A methionine at the end of a target helix is the landmark of this site, with side chains from both a helix and a loop of the starting binder gathered around it. The target is a glyoxalase-related protein domain-containing protein from Rhodobacterales, and the binder is a 66-residue minibinder. All structures and effects on binding described here are inferred by computation, not observed in experiments.

Target sequence: MTRGEAKARARAMRDIAAKMGERLSQGAALDRVARDAGHRDWNAMSATLTDGWTVPDRVTGRYLGQPFTAKVLEARTVRPGWTRLCLVLDKPVDAVQFESFSSLRHRVTGTVGPKGTSAEKTSDGTPHLLIDL

Starting binder: SNKYLGYRDVMQIILVVKDLSADPEIEAEFLKFLREELKKRGKTFSNVTSKQFLEIYDEFLPKIGQ

Computed backbone of the complex, before any changes:
Amino acid sequence: MTRGEAKARARAMRDIAAKMGERLSQGAALDRVARDAGHRDWNAMSATLTDGWTVPDRVTGRYLGQPFTAKVLEARTVRPGWTRLCLVLDKPVDAVQFESFSSLRHRVTGTVGPKGTSAEKTSDGTPHLLIDL
Amino acid sequence: SNKYLGYRDVMQIILVVKDLSADPEIEAEFLKFLREELKKRGKTFSNVTSKQFLEIYDEFLPKIGQ
């Protein structure tokens, strides 16, 4: 179960409670979701969840330091919290950093973790792809 | 057999109420019945178990001629 799925279930429970005239706090609803999943409370469950973000249809970010806006063409979860993205850029970016020529790309790919940074990095440790979350 | 028996968590509650919402009068009657049954059992919606919820739901079904 993802963090987003847990929150969606909590919200559904709160909506039902409201129809019954009962106030159910978000904390109490999350604790109920956690207990039904076998945890003591929400704090215990949330410590085991990944901080995966929900991939929207459009993203902004930087590729090799170049700002972009893009449509998400494909998103594939490769492991908890990590998503392989294929982005179609609204404007191309230059994939070659040498002045003598350019290699414009309209598509970029990257494996993006919970913080919006790619596993693919330059030799100095800078992520190739950064997604604004 | 009850199509919700495969669920052991809040999804049983969510799915039952979602299905009843197709008929708002039946949904309202069920939620009123649920509120009364929880009170009799000393429970609130926040602490009712999924098993107890389904027991209450099964008690409700005959009242609507089903």

That methionine is target Met20. With Met13 and Ile16 it forms a hydrophobic strip, bordered by the target's charged Arg9, Lys19, Arg32 and Asp36. Every substitution below is in the binder, and each mutant is built on the best design so far and compared with it.

## Ile13Tyr/Phe45Met

Ile13, in the binder's first helix, rests against target Met13. Binder loop residue Phe45 covers target Met13, Ile16, Ala17 and Met20 and makes a backbone hydrogen bond to Glu22. The double mutant ranks worse in the prediction and is set aside. It has no reliable modelled placement. Either substitution could disturb packing around target Met13, but their effects cannot be separated.

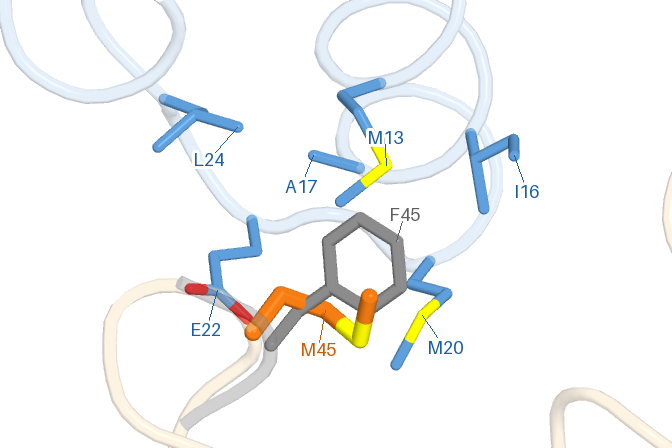
Phe45Met is overlaid on the earlier pose near target Met13, Ile16 and Met20, with the old side chain gray, the new one orange and target residues blue. Each close-up shows one of several predicted models, with close polar atoms joined by dashes; some don't hold up in repeat predictions, and the text doesn't count them.

## Met11Trp

Binder Met11, also in the first helix, touches target Arg9. With tryptophan here the prediction is about level, so the starting design stays. The binder shifts, and the ring reaches target Glu74, Arg76 and Arg84 as well as Arg9. Other contacts rearrange, and binder Asp9 loses its salt bridge to target Arg9, so gains and losses may cancel.

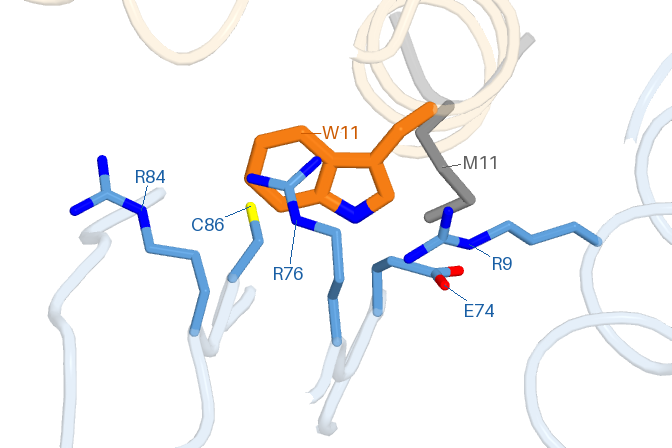
Met11Trp is shown in the new pose with target Arg9, Glu74, Arg76 and Arg84.

## Leu31Ile

Leu31, in the binder's second helix, lies against target Lys19 and Met20. Swapping it for its isomer brings a large predicted loss, with no trustworthy docking. Isoleucine branches closer to the backbone, which may spoil the fit or the helix despite its similar hydrophobicity.

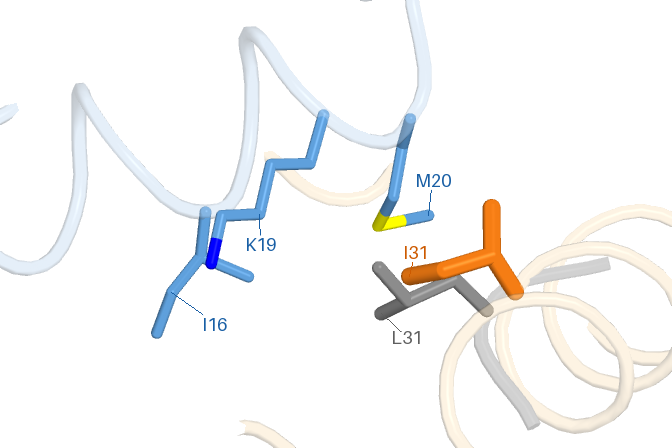
Leu31Ile is overlaid on the earlier pose beside target Ile16, Lys19 and Met20.

## Arg35Ile/Asn47Tyr

Binder Arg35, in the second helix, leans on target Met20 and hydrogen bonds to its backbone, while binder loop residue Asn47 only grazes target Arg32. This mutant comes out far behind in the prediction, and its position on the target is uncertain. Losing the arginine's hydrogen bond is a plausible cause, though the tyrosine may contribute.

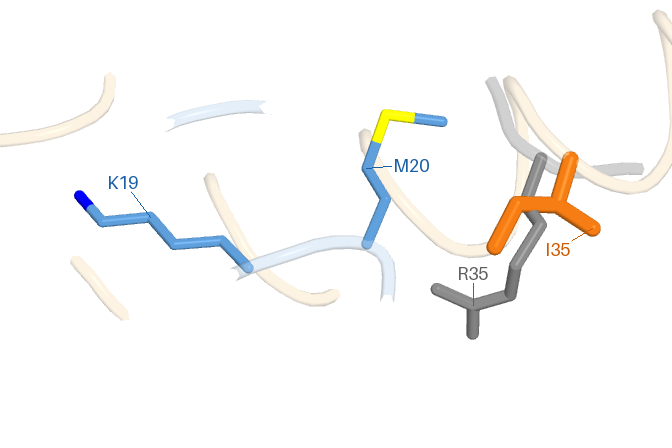
Arg35Ile is superimposed on the earlier pose next to target Lys19 and Met20.

## Ile13Gly/Leu34Ser

Binder Ile13 contacts target Met13, and Leu34, in the binder's second helix, contacts target Met20. The modelled interface deteriorates sharply, leaving no dependable pose. Both substitutions remove hydrophobic surface, and glycine tends to destabilize helices, so either or both could be responsible.

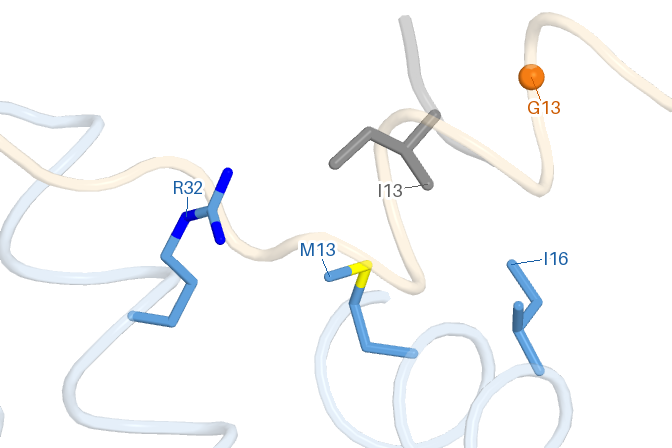
Ile13Gly is placed on the earlier pose with target Met13, Ile16 and Arg32.

## Arg35Val

Here binder Arg35, with its packing and hydrogen bond to target Met20, changes alone. The mutant ranks far worse and cannot be modelled on the target with confidence. Replacing the arginine is thus enough for a large predicted loss, probably because a short, branched side chain such as valine or isoleucine cannot donate that hydrogen bond.

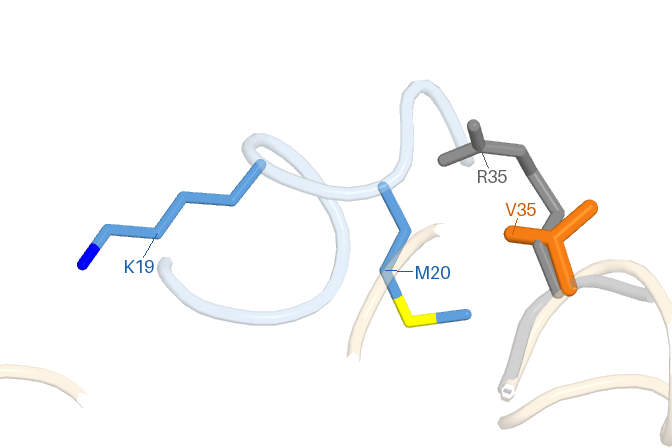
Arg35Val is overlaid on the earlier pose near target Lys19 and Met20.

## Glu27Tyr

Glu27, in the binder's second helix, forms a salt bridge with target Lys19. Tyrosine produces a large predicted loss, so the starting design is still the best so far. No convincing pose emerges, but the likely cost is the charge pair, which a neutral ring cannot supply.

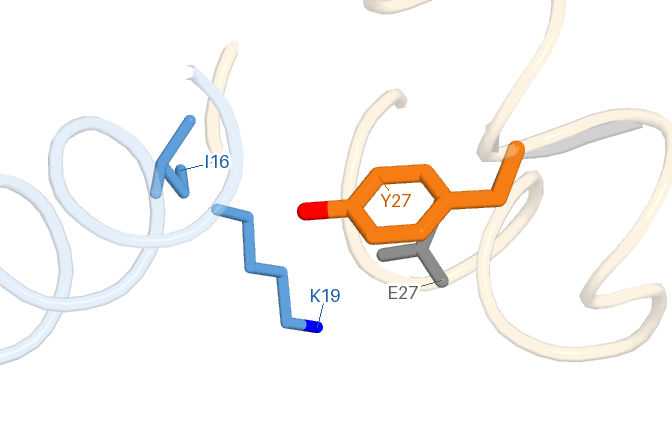
Glu27Tyr is superimposed on the earlier pose beside target Ile16 and Lys19.

## Arg8Asn/Ser46Leu

Both positions lie in binder loops. Arg8 has no steady partner, and Ser46 only brushes target Glu22, Leu24, Arg32 and Arg35. The pair comes out ahead in the prediction and is carried forward.

Binder Asn8 touches and hydrogen bonds to target Asp36. Binder Leu46 settles against target Leu24 and Ala28, with backbone hydrogen bonds to the target's Arg32 and Arg35. Engaging either loop could explain the gain. Meanwhile, binder Asp9 loses its salt bridge to target Arg9 and now sits close to the like charge of target Asp36.

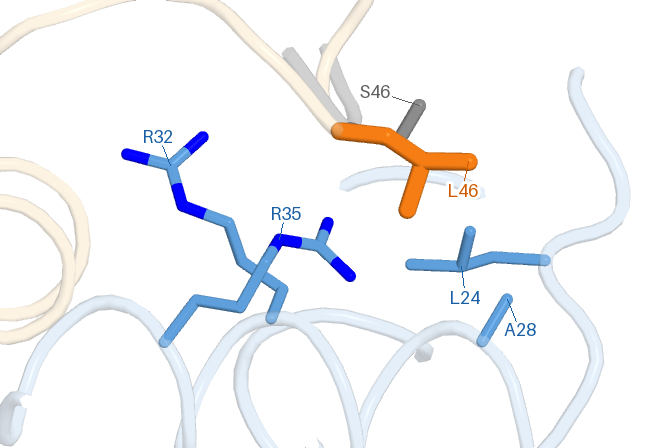
Ser46Leu is shown in the new pose with target Leu24, Ala28, Arg32 and Arg35.

## Asp9Ala

At the start of the first helix, binder Asp9 now forms a salt bridge with target Arg32. It also presses against target Asp36 and makes a backbone hydrogen bond to it. With alanine the modelled interface improves greatly, and the substitution is kept.

Ala9 makes little contact with either residue, but binder Ile13, Arg35 and Phe45 gain packing against target Ile16, Met20 and Leu24, respectively. Relieving the repulsion between two carboxylates appears to be worth more than the salt bridge given up.

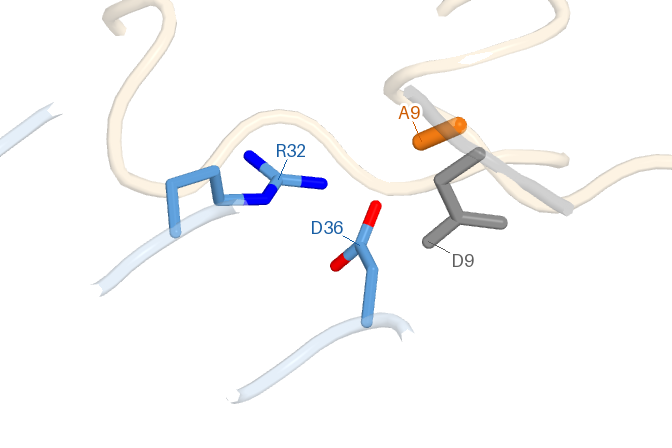
Asp9Ala is shown beside target Arg32 and Asp36.

## Glu27Lys

This substitution reverses the charge of binder Glu27, the partner of target Lys19. The mutant falls far behind in the prediction. The lysines sit close together, the pose shifts, and binder Val10 loses contact with target Arg32 and Val33. Together with the tyrosine result, this suggests that the position needs a negative charge.

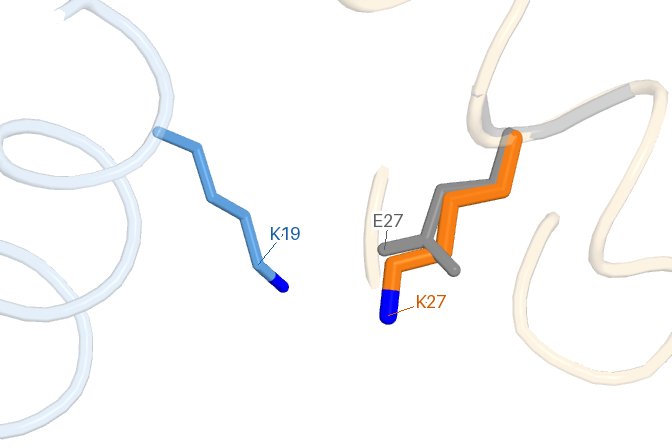
Glu27Lys is shown in the new pose next to target Lys19.

## Ile14Tyr

From the first helix, binder Ile14 nestles among target Arg9, Ala12 and Met13. The predicted loss with tyrosine is large. The ring lies against target Ala12, Asp15 and Ile16 in a shifted pose, and binder Val10 again parts from target Arg32 and Val33. Tyrosine is probably too bulky for the space that isoleucine fills.

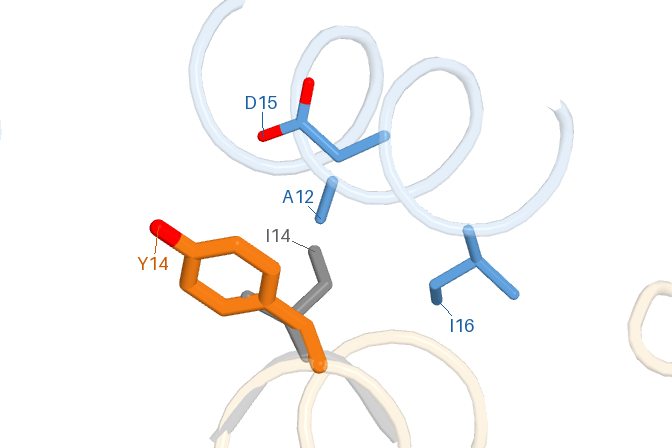
Ile14Tyr is shown in the new pose with target Ala12, Asp15 and Ile16.

## Leu34Tyr

Binder Leu34 is one of the side chains surrounding target Met20. The mutant ranks about the same, and leucine stays. Tyrosine still touches Met20, although binder Ile13 and Ile14 lose contact with target Met13. There seems to be room for a ring here, but no net benefit from it.

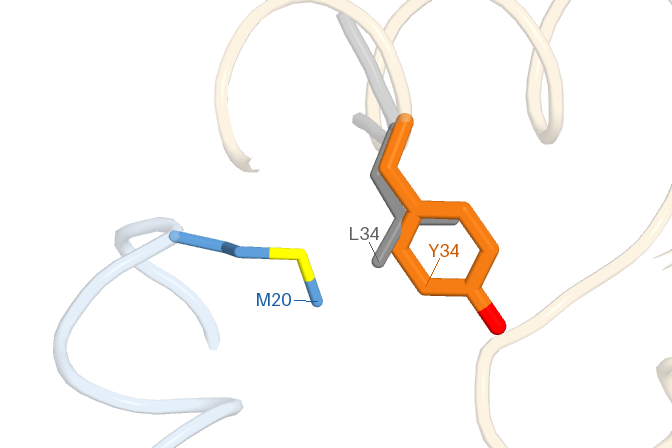
Leu34Tyr is shown against target Met20.

## Asn8Gln/Leu46Trp

Binder Asn8 touches target Asp36, while binder Leu46 contacts target Leu24 and Ala28 and makes backbone hydrogen bonds to the target's Arg32 and Arg35. The modelled interface deteriorates, and neither substitution is kept. Glutamine still meets Asp36. Tryptophan lies against target Ala28, Asp31 and Arg35, but neither it nor binder Phe45 now covers target Leu24. The ring may be too large, though the glutamine could share responsibility.

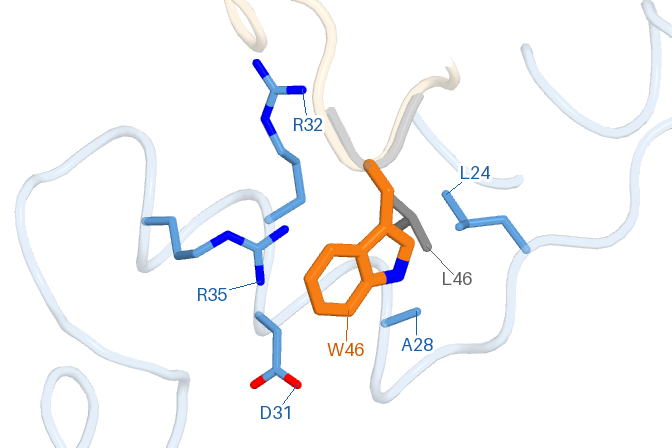
Leu46Trp is shown among target Leu24, Ala28, Asp31, Arg32 and Arg35.

## Ala9Asn

Binder Ala9 only skims target Arg32 and Asp36. Asparagine leaves the prediction essentially unchanged, so alanine is retained. The new residue makes a backbone hydrogen bond to target Asp36, while contacts elsewhere come and go. Since asparagine is about the size of aspartate, the earlier difficulty here probably comes from charge more than bulk.

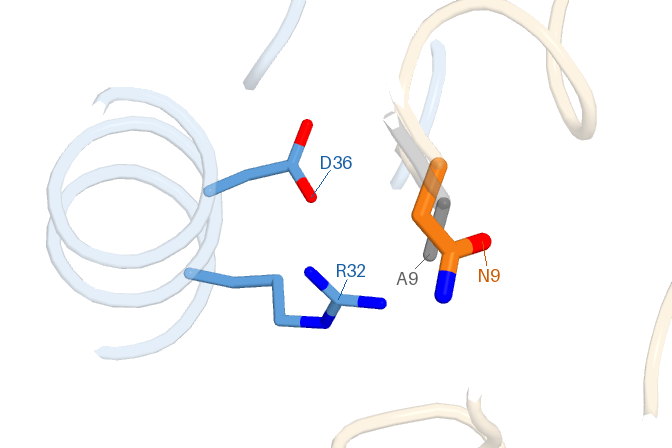
Ala9Asn is shown near target Arg32 and Asp36.

## Leu46Met

Binder Leu46, which sits against target Leu24 and Ala28, now changes alone. The result is a predicted gain, and methionine is carried forward. It keeps both contacts and adds packing against target Arg32, retaining the backbone hydrogen bond to that residue but not the one to target Arg35. A flexible, unbranched chain may follow this surface more closely.

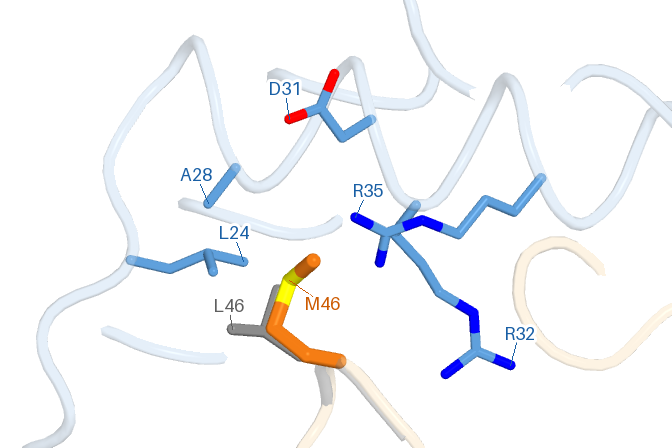
Leu46Met is shown with target Leu24, Ala28, Asp31, Arg32 and Arg35.

## Ala9Glu

In the best design so far, binder Ala9 makes a backbone hydrogen bond to target Asp36. Glutamate ranks far worse in the prediction and is not kept. The hydrogen bond survives, but a negative charge again sits beside Asp36, and binder Arg35 loses its packing against target Met20 and a salt bridge to target Glu22. Repulsion would explain why both acids fare poorly here while alanine and asparagine are about equal.

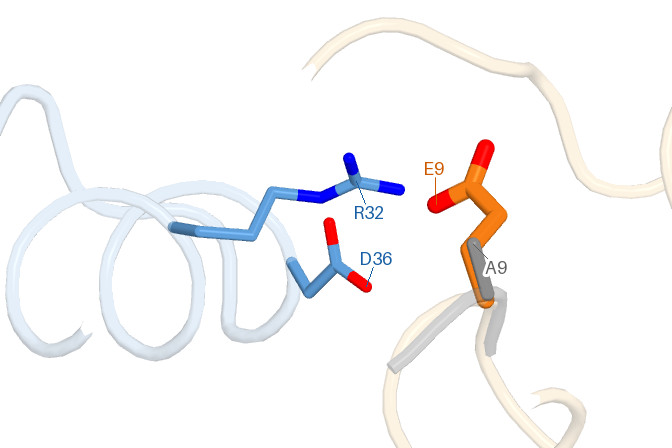
Ala9Glu is shown next to target Arg32 and Asp36.

## The best design and what the predictions favor

The best design overall carries Arg8Asn/Asp9Ala/Ser46Met. It ranks far better than the start, and its interface is predicted with confidence.

Final binder: SNKYLGYNAVMQIILVVKDLSADPEIEAEFLKFLREELKKRGKTFMNVTSKQFLEIYDEFLPKIGQ

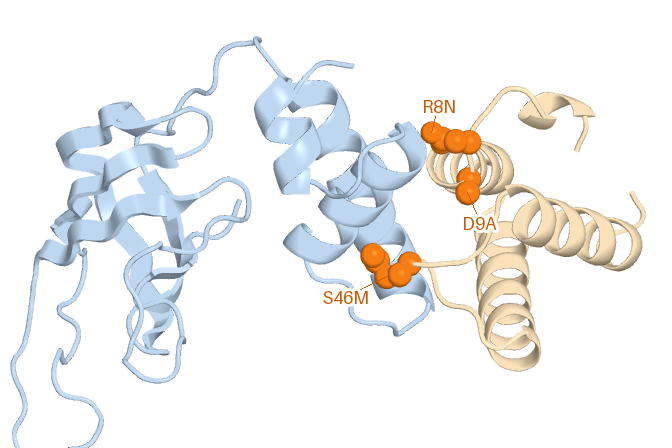
The whole final complex is shown with the target pale blue, the binder pale orange and the side chains that differ from the start as orange spheres.

The predictions favor close hydrophobic cover of the target's Met13, Ile16 and Met20. The binder supplies it through Val10, Ile13, Ile14 and Val17 in the first helix, Leu31 and Leu34 in the second, and Phe45 in the loop. Around that core, they favor binder Glu27 opposite target Lys19, binder Arg35 reaching the backbone of target Met20, and a flexible hydrophobic residue at binder position 46 over target Leu24, Ala28 and Arg32. Beside target Asp36, binder position 9 does best small and neutral. Binder Asn8 also touches Asp36, though its own contribution is not isolated.

On the binder, the predictions argue against an acid at position 9, a bulky ring at 14, loss of the negative charge at 27, and branching next to the backbone at 31 or 35. Larger aromatics at 11 and 34 are tolerated but bring no predicted gain.